Researcher: The starting design is an antibody Fv against a stress responsive protein from Chloroflexota. How does it sit?

Target: MIQHIVLFRLNESVDDLLVSDLMANFEALPAAIPEIEHLEVARDIVGRPVSCHFGLVSRFADREALQRYQAHPVHVAAFERTKAHLDHMLVLDYELEA

Starting design: VH: QVQLVQSGAEVKKPGASVKVSCKASGYNASKGLDNWVRQAPGQGLEWIGWIFAILDVEKYNEKFKGRVTMTRDTSISTAYMELSRLRSDDTAVYYCATIPVIRGEKEIYWGQGTLVTVSS VL: DIQMTQSPSSLSASVGDRVTITCKASQNISKNLAWFQQKPGKAPKALIYSASNLQSGVPSRFSGSGSGTDFTLTISSLQPEDFATYYCQQLFSEPRTFGQGTKLEIK

In silico complex, binder last:
Amino acid sequence: MIQHIVLFRLNESVDDLLVSDLMANFEALPAAIPEIEHLEVARDIVGRPVSCHFGLVSRFADREALQRYQAHPVHVAAFERTKAHLDHMLVLDYELEA
Amino acid sequence: QVQLVQSGAEVKKPGASVKVSCKASGYNASKGLDNWVRQAPGQGLEWIGWIFAILDVEKYNEKFKGRVTMTRDTSISTAYMELSRLRSDDTAVYYCATIPVIRGEKEIYWGQGTLVTVSS
Amino acid sequence: DIQMTQSPSSLSASVGDRVTITCKASQNISKNLAWFQQKPGKAPKALIYSASNLQSGVPSRFSGSGSGTDFTLTISSLQPEDFATYYCQQLFSEPRTFGQGTKLEIK
Repeated sequence: MIQHIVLFRLNESVDDLLVSDLMANFEALPAAIPEIEHLEVARDIVGRPVSCHFGLVSRFADREALQRYQAHPVHVAAFERTKAHLDHMLVLDYELEA
Repeated sequence: QVQLVQSGAEVKKPGASVKVSCKASGYNASKGLDNWVRQAPGQGLEWIGWIFAILDVEKYNEKFKGRVTMTRDTSISTAYMELSRLRSDDTAVYYCATIPVIRGEKEIYWGQGTLVTVSS
Repeated sequence: DIQMTQSPSSLSASVGDRVTITCKASQNISKNLAWFQQKPGKAPKALIYSASNLQSGVPSRFSGSGSGTDFTLTISSLQPEDFATYYCQQLFSEPRTFGQGTKLEIK
């Protein structure tokens, strides 16, 4: 089981409504993408200088499942919409104990 | 309580088109993955395609390429499937089957079906 | 395309019996499999999603198991309302193909 964590920092002018819209695109993905074992989409609540705006915490059976997810047209569409407003993102992938 | 209600039965001639509607009600039904499936008399189930309207993505079974169009009107929570250039072997019950956006779940809900009869 | 092969194609059983229906995928589909029940003249009804998760409102006598290529639907104690045709469907790749069905009849 692979844990896939992504943190999105968006451009300065992004408002709360846009953040909610981008989050909703990712929240919808499990309905279309069978490889997603779990997906949590969460907004940052503290707002520090190092904080992101929102992030994804997700799980996949293995690396092959993660690759199929990343290539899935529905994921590509969601990511491209976020990418248009993206300042910086960080990714962490690690293996969960069985 | 996700509920899917489809439009009524239709009789069509070969070469015509049919547009079947599927209206969703219940929480989170408006953002789901809308599948369309058909069942010819006495036969099994056949997947036609899906639309994921929130992200403007759709996939069709290649068997129907060029003859099927799926759309969704999110303002009235209604999905549509249009099949063109009908032939007699398109006679079937057409179902919508939706996977709604519910956190952590992939439950599947079916409409009651719409009989489409294609005859001269 | 991924082919889904159900076994048996038909089955006779008595009320109270334990019934097992299998579904085999032509390639690894992980747990991306659903089970449906269909009674004559009715729409299909979802029983199991993601190979083993019980759909809301489905009796606990229904269970699903398997991963990869081999999947099983089990009815632990058959009830009169369970006589129907059962279908599996893979949701791993497009087209999202169905098995040919298993007709469960009263003995």

Modeller: The structures and outcomes here are all computational predictions, untested by experiment. Numbering runs sequentially along each chain. Residues marked heavy or light are the antibody's, and all others are the target's.

Heavy CDR-H2 lies across two target helices, around Ala28 and Val74, and reaches Arg81. Heavy Leu33 covers Ala31 and Ala32, while heavy Lys106 hydrogen-bonds to the backbone of the following loop. The light chain meets Ala32, Pro34 and Arg68.

Researcher: Does heavy R103S with light E94D help or hurt binding?

Modeller: It is predicted to hurt. Neither position holds a steady contact before or after, so the cause is unclear, although light Phe92 loses its backbone hydrogen bond to Arg68. The starting design stays.

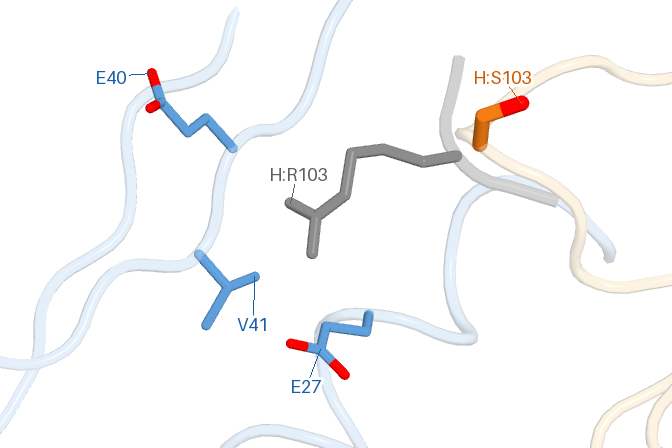
Heavy R103S near target Glu27, Glu40 and Val41, with the old side chain gray, the new one orange and target residues blue. The close-ups each come from a single predicted structure, whose polar contacts are dashed; the text counts only contacts that most of the models share.

Researcher: How would you classify light L91W with light F92R?

Modeller: Neutral for predicted affinity. Light Trp91 rests against Pro34, which the leucine only grazed. Light Arg92 forms salt bridges with Glu35 and Glu64 but also sits near Arg68, so repulsion may offset the attraction. Neither is kept.

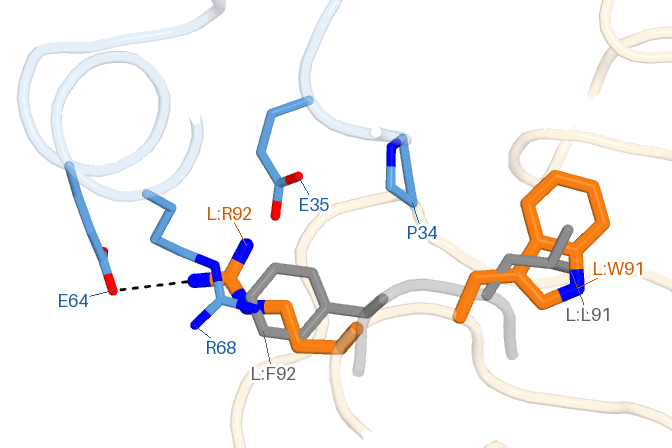
Light L91W and F92R with target Pro34, Glu35, Glu64 and Arg68.

Researcher: Up, down or flat after heavy L33G and heavy V57G?

Modeller: Sharply down in the prediction, with no reliable bound arrangement. Heavy Leu33 covered Ala31 and Ala32, and heavy Val57 lay against Pro73 and Val74. Glycine removes both side chains and loosens the backbone, probably undermining the nonpolar contact with both helices.

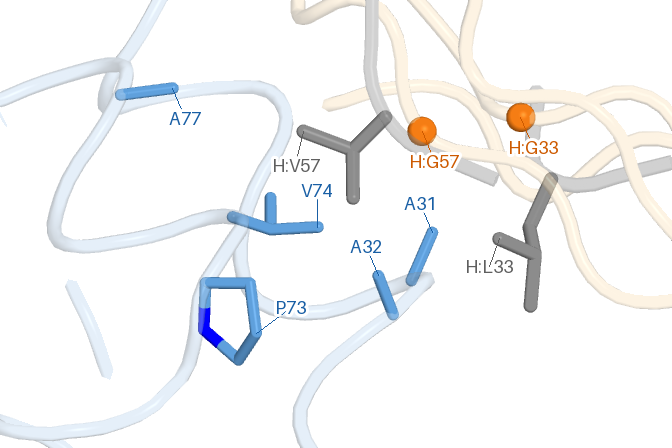
Heavy L33G and V57G with target Ala31, Ala32, Pro73 and Val74.

Researcher: Is heavy V57M with light R96W an upgrade?

Modeller: No, a predicted sideways move, so it is dropped. Heavy Met57 keeps the valine's contacts with Pro73 and Val74. Light Trp96 gives up the arginine's hydrogen bond to the Ala32 backbone and just brushes Ala31. Elsewhere, heavy Trp50 loses His72 and Val74 while heavy Lys31 gains a salt bridge with Glu27, changes that may balance.

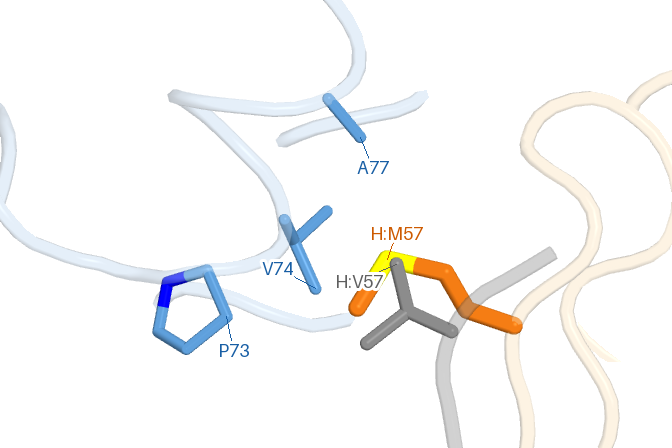
Heavy V57M with target Pro73, Val74 and Ala77.

Researcher: Light S30A with light R96D: keep or toss?

Modeller: Toss; modelled binding worsens. Light position 30 loses a faint touch on Ala61. Light Asp96 loses the bond to Ala32, and light Phe92 its bond to Arg68. Since the tryptophan mutant also lacked the Ala32 bond, the trouble may be a negative charge facing backbone carbonyls, though the substitution isn't isolated.

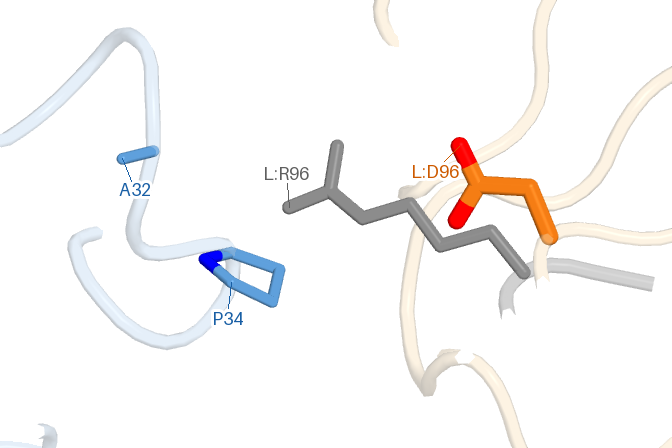
Light R96D with target Ala32 and Pro34.

Researcher: Is binding better after heavy D56Y and light N32W?

Modeller: Not better; it is predicted to be unchanged. Heavy Tyr56 trades a salt bridge with Arg81 for nonbonded contact with it. Light Trp32 extends the asparagine's Pro34 contact to Glu35, and heavy and light Lys31 pair with Glu27 and Glu37, respectively. Gains and losses may cancel, and the starting design stays.

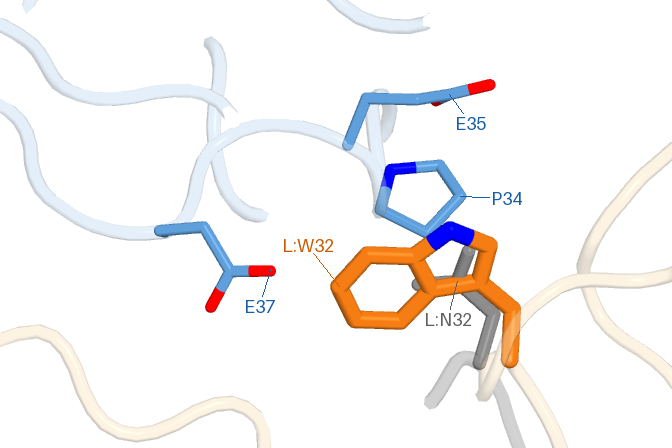
Light N32W with target Pro34, Glu35 and Glu37.

Researcher: Do heavy L55M and heavy K59V help or hurt?

Modeller: They hurt, by prediction. Heavy Met55 meets the same residues as the leucine: Asn25, Val74, Ala77, Ala78 and Arg81. Heavy Val59 loses only a glancing contact with Pro73. That explains little, though light Phe92 again loses its bond to Arg68.

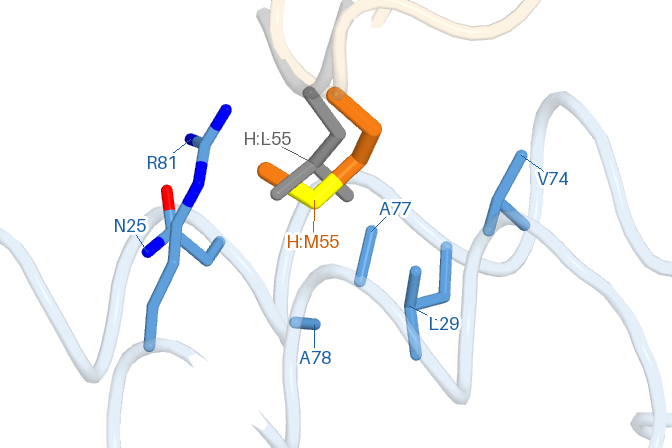
Heavy L55M with target Asn25, Val74, Ala77, Ala78 and Arg81.

Researcher: Where do you class light N32T with light F92Y?

Modeller: As affinity-enhancing in the model, and it becomes the best design so far. Light Thr32 keeps the Pro34 contact. Light Tyr92 preserves the phenylalanine's packing and backbone bond with Arg68, and adds hydrogen bonds to Glu64 and Arg68. An uncharged hydroxyl plausibly suits this mixed-charge patch, though the substitutions come together. Heavy Lys59 also settles against Pro73.

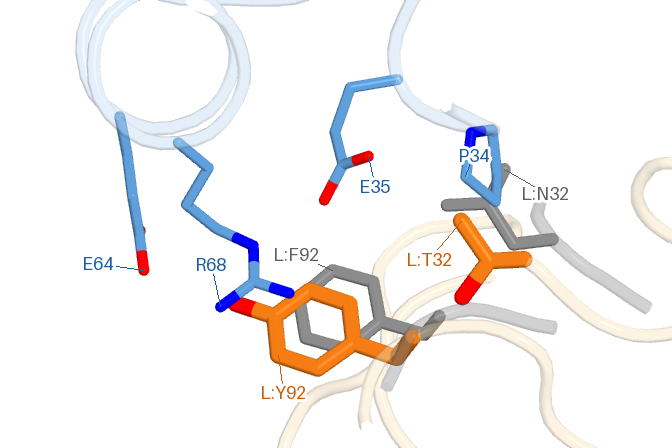
Light N32T and F92Y with target Pro34, Glu35, Glu64 and Arg68.

Researcher: From there, which way does binding go with heavy F52G and heavy V101Y?

Modeller: Steeply down, as computed, and the complex has no dependable structure. Heavy Phe52 spanned Ala28, Ala32 and Val74, and heavy Val101 touched Ala28. Glycine could leave a cavity, or tyrosine could crowd the helix. Both are discarded.

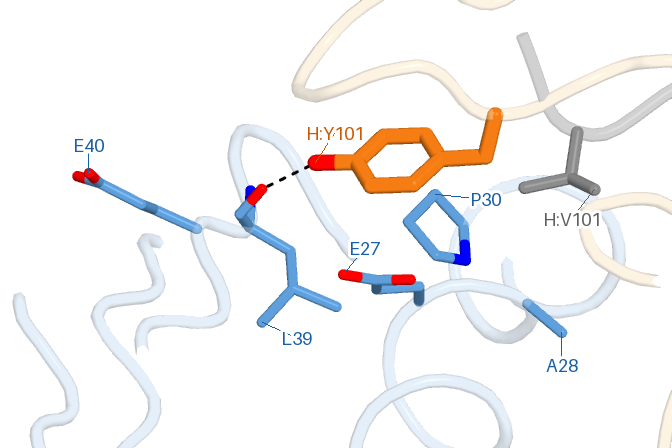
Heavy V101Y with target Glu27, Ala28 and Pro30.

Researcher: Are heavy P100W and light R96I an upgrade on the best design so far?

Modeller: No, predicted binding moves sideways, and neither is kept. Heavy Trp100 only skims Ala31, as the proline did. Light Ile96 loses the Ala32 bond, heavy Lys106 loses its bonds to Pro34 and Ile36, and heavy Val101 shifts from Ala28 to Pro30 and Ala31. Those hydrogen bonds appear dispensable here.

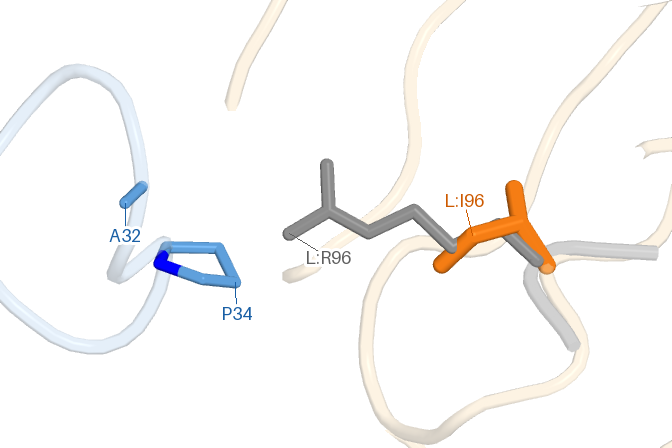
Light R96I with target Ala32 and Pro34.

Researcher: Keep or toss heavy F52I with heavy L55Y?

Modeller: Toss; predicted binding is far worse, with no trustworthy placement on the target. Both original side chains lay between the helices and shared Val74. Tyrosine may be too bulky for heavy Leu55's site beside Ala77 and Ala78, or isoleucine may fit poorly.

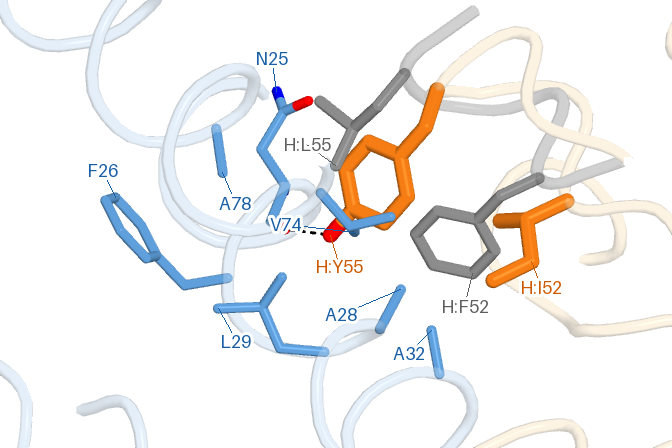
Heavy F52I and L55Y with target Asn25, Ala28, Val74 and Ala78.

Researcher: Is binding better with heavy L33V and heavy W50D, or not?

Modeller: Not. It is expected to be much worse, and the docking becomes uncertain. Valine shortens the side chain that reached Ala31 and Ala32, while aspartate puts a charge where heavy Trp50 covered His72 and Val74. Either could spoil this largely nonpolar contact.

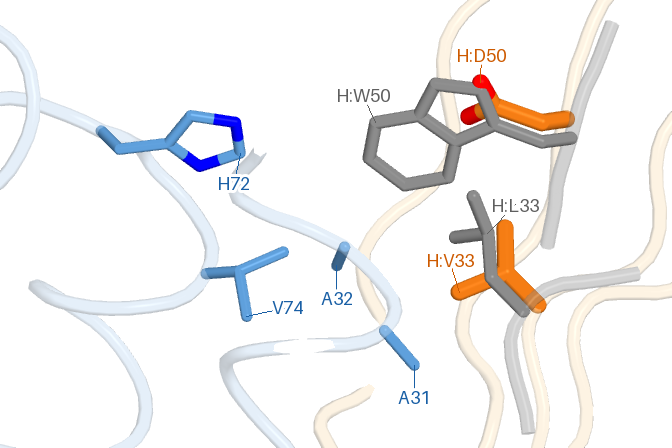
Heavy L33V and W50D with target Ala31, Ala32, His72 and Val74.

Researcher: Does heavy G104K with light Y92H help or hurt?

Modeller: Neither, in the prediction. Heavy position 104 swaps a marginal contact with Pro30 for one with His38. Light His92 loses the bond to Glu64 but keeps the packing and hydrogen bonds with Arg68, suggesting that another polar ring can serve. Light Tyr92 stays.

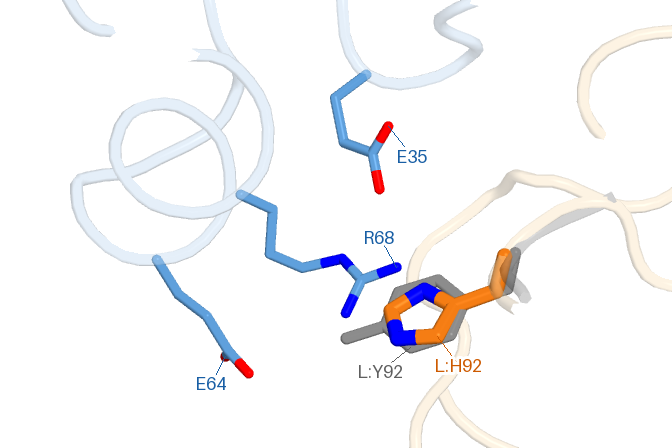
Light Y92H with target Glu35, Glu64 and Arg68.

Researcher: How do heavy F52V and heavy K59N classify?

Modeller: As neutral for modelled affinity, so they aren't carried forward. Heavy Val52 hardly reaches Ala28, Ala32 and Val74, and heavy Asn59 loses Pro73. Heavy Ile54 moves from Ala28 to Ala24 and heavy Lys31 pairs with Glu27, perhaps compensating. The aromatic ring seems not to be required.

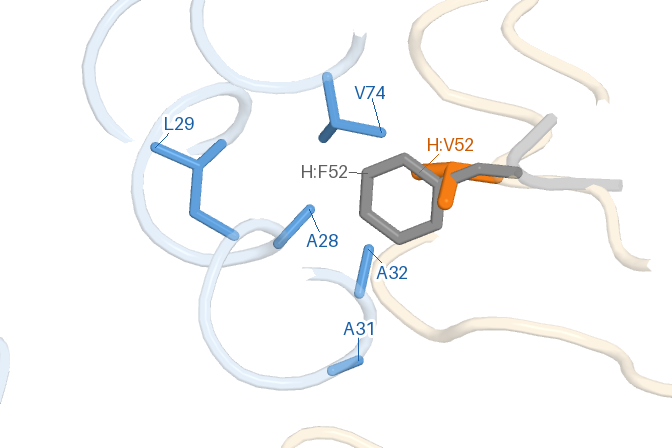
Heavy F52V with target Ala28, Ala32 and Val74.

Researcher: Up, down or flat with light T32Y and light S93D?

Modeller: Up, by prediction, making this the best design so far. Light Tyr32 lies against Glu35 as well as Pro34. Light Asp93 forms a salt bridge with Arg68, which the serine scarcely met. Broader packing and complementary charge could both contribute.

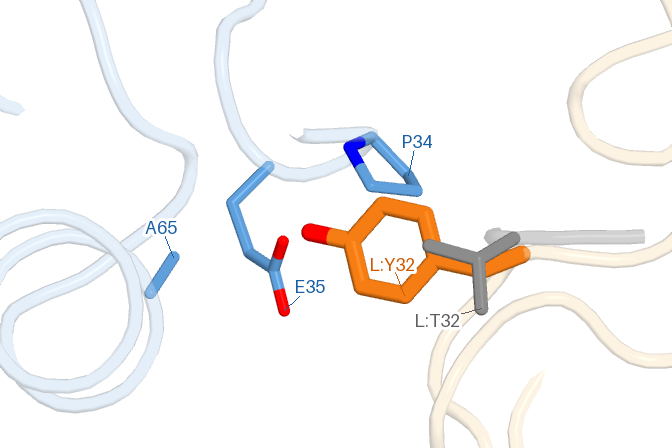
Light T32Y with target Pro34, Glu35 and Ala65.

Researcher: Is heavy F52L with heavy P100V an upgrade on that?

Modeller: Yes, a predicted upgrade, and both are kept. Heavy Leu52 retains Ala28 and Val74 but gives up Leu29 and Ala32, and heavy Val100 loses the proline's faint contact with Ala31. Heavy Lys31 now lies against Ala24 and Ala28, heavy Ile54 shifts to Ala24, and heavy Val101 leaves Ala28. The loops may seat better, but the contacts don't clearly explain the gain.

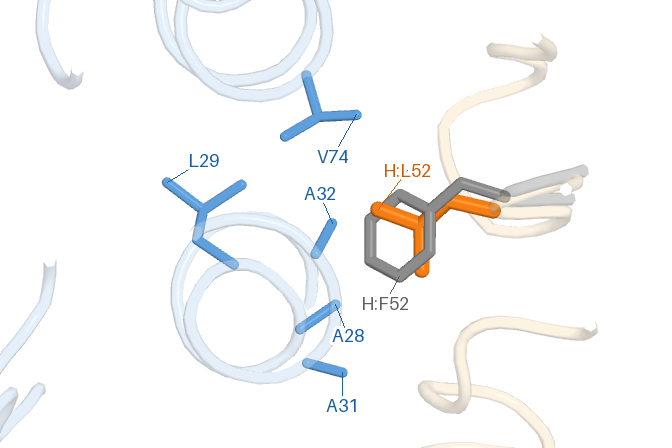
Heavy F52L with target Ala28, Leu29, Ala32 and Val74.

Researcher: Which design is best overall?

Modeller: That one, carrying heavy F52L and P100V with light N32Y, F92Y and S93D. It is predicted to bind far better than the start, with a confidently modelled interface.

Final design: VH: QVQLVQSGAEVKKPGASVKVSCKASGYNASKGLDNWVRQAPGQGLEWIGWILAILDVEKYNEKFKGRVTMTRDTSISTAYMELSRLRSDDTAVYYCATIVVIRGEKEIYWGQGTLVTVSS VL: DIQMTQSPSSLSASVGDRVTITCKASQNISKYLAWFQQKPGKAPKALIYSASNLQSGVPSRFSGSGSGTDFTLTISSLQPEDFATYYCQQLYDEPRTFGQGTKLEIK

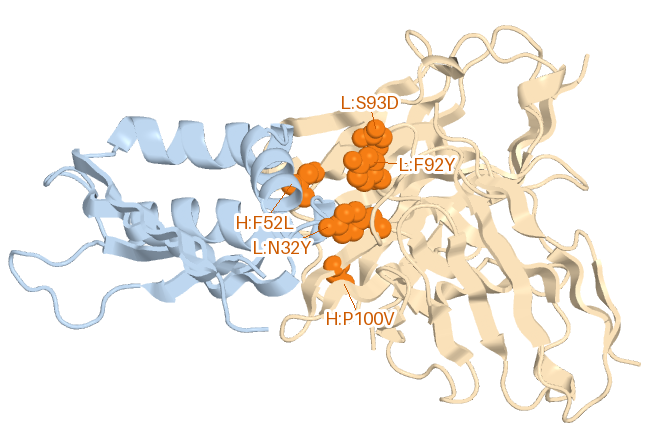
The whole final complex, with the target pale blue, the binder pale orange and side chains that differ from the start as orange spheres.

Researcher: What does this target want from a binder?

Modeller: The predictions favor nonpolar cover over its alanine-rich helices and Val74: leucines at heavy 33, 52 and 55, tryptophan at heavy 50, and valine or methionine at heavy 57. Around that, they favor complementary polar groups: heavy Lys31 by Glu27, light Lys31 by Glu37, a polar ring at light 92 by Glu64 and Arg68, and aspartate at light 93 by Arg68. Tyrosine at light 32 suits Pro34 and Glu35.

They disfavor mutants that put glycine or charge into the nonpolar core, add bulk at heavy 55 or 101, place an acid at light 96, or lose the backbone bond from light 92 to Arg68. Because the substitutions come in pairs, each of these preferences is an inference.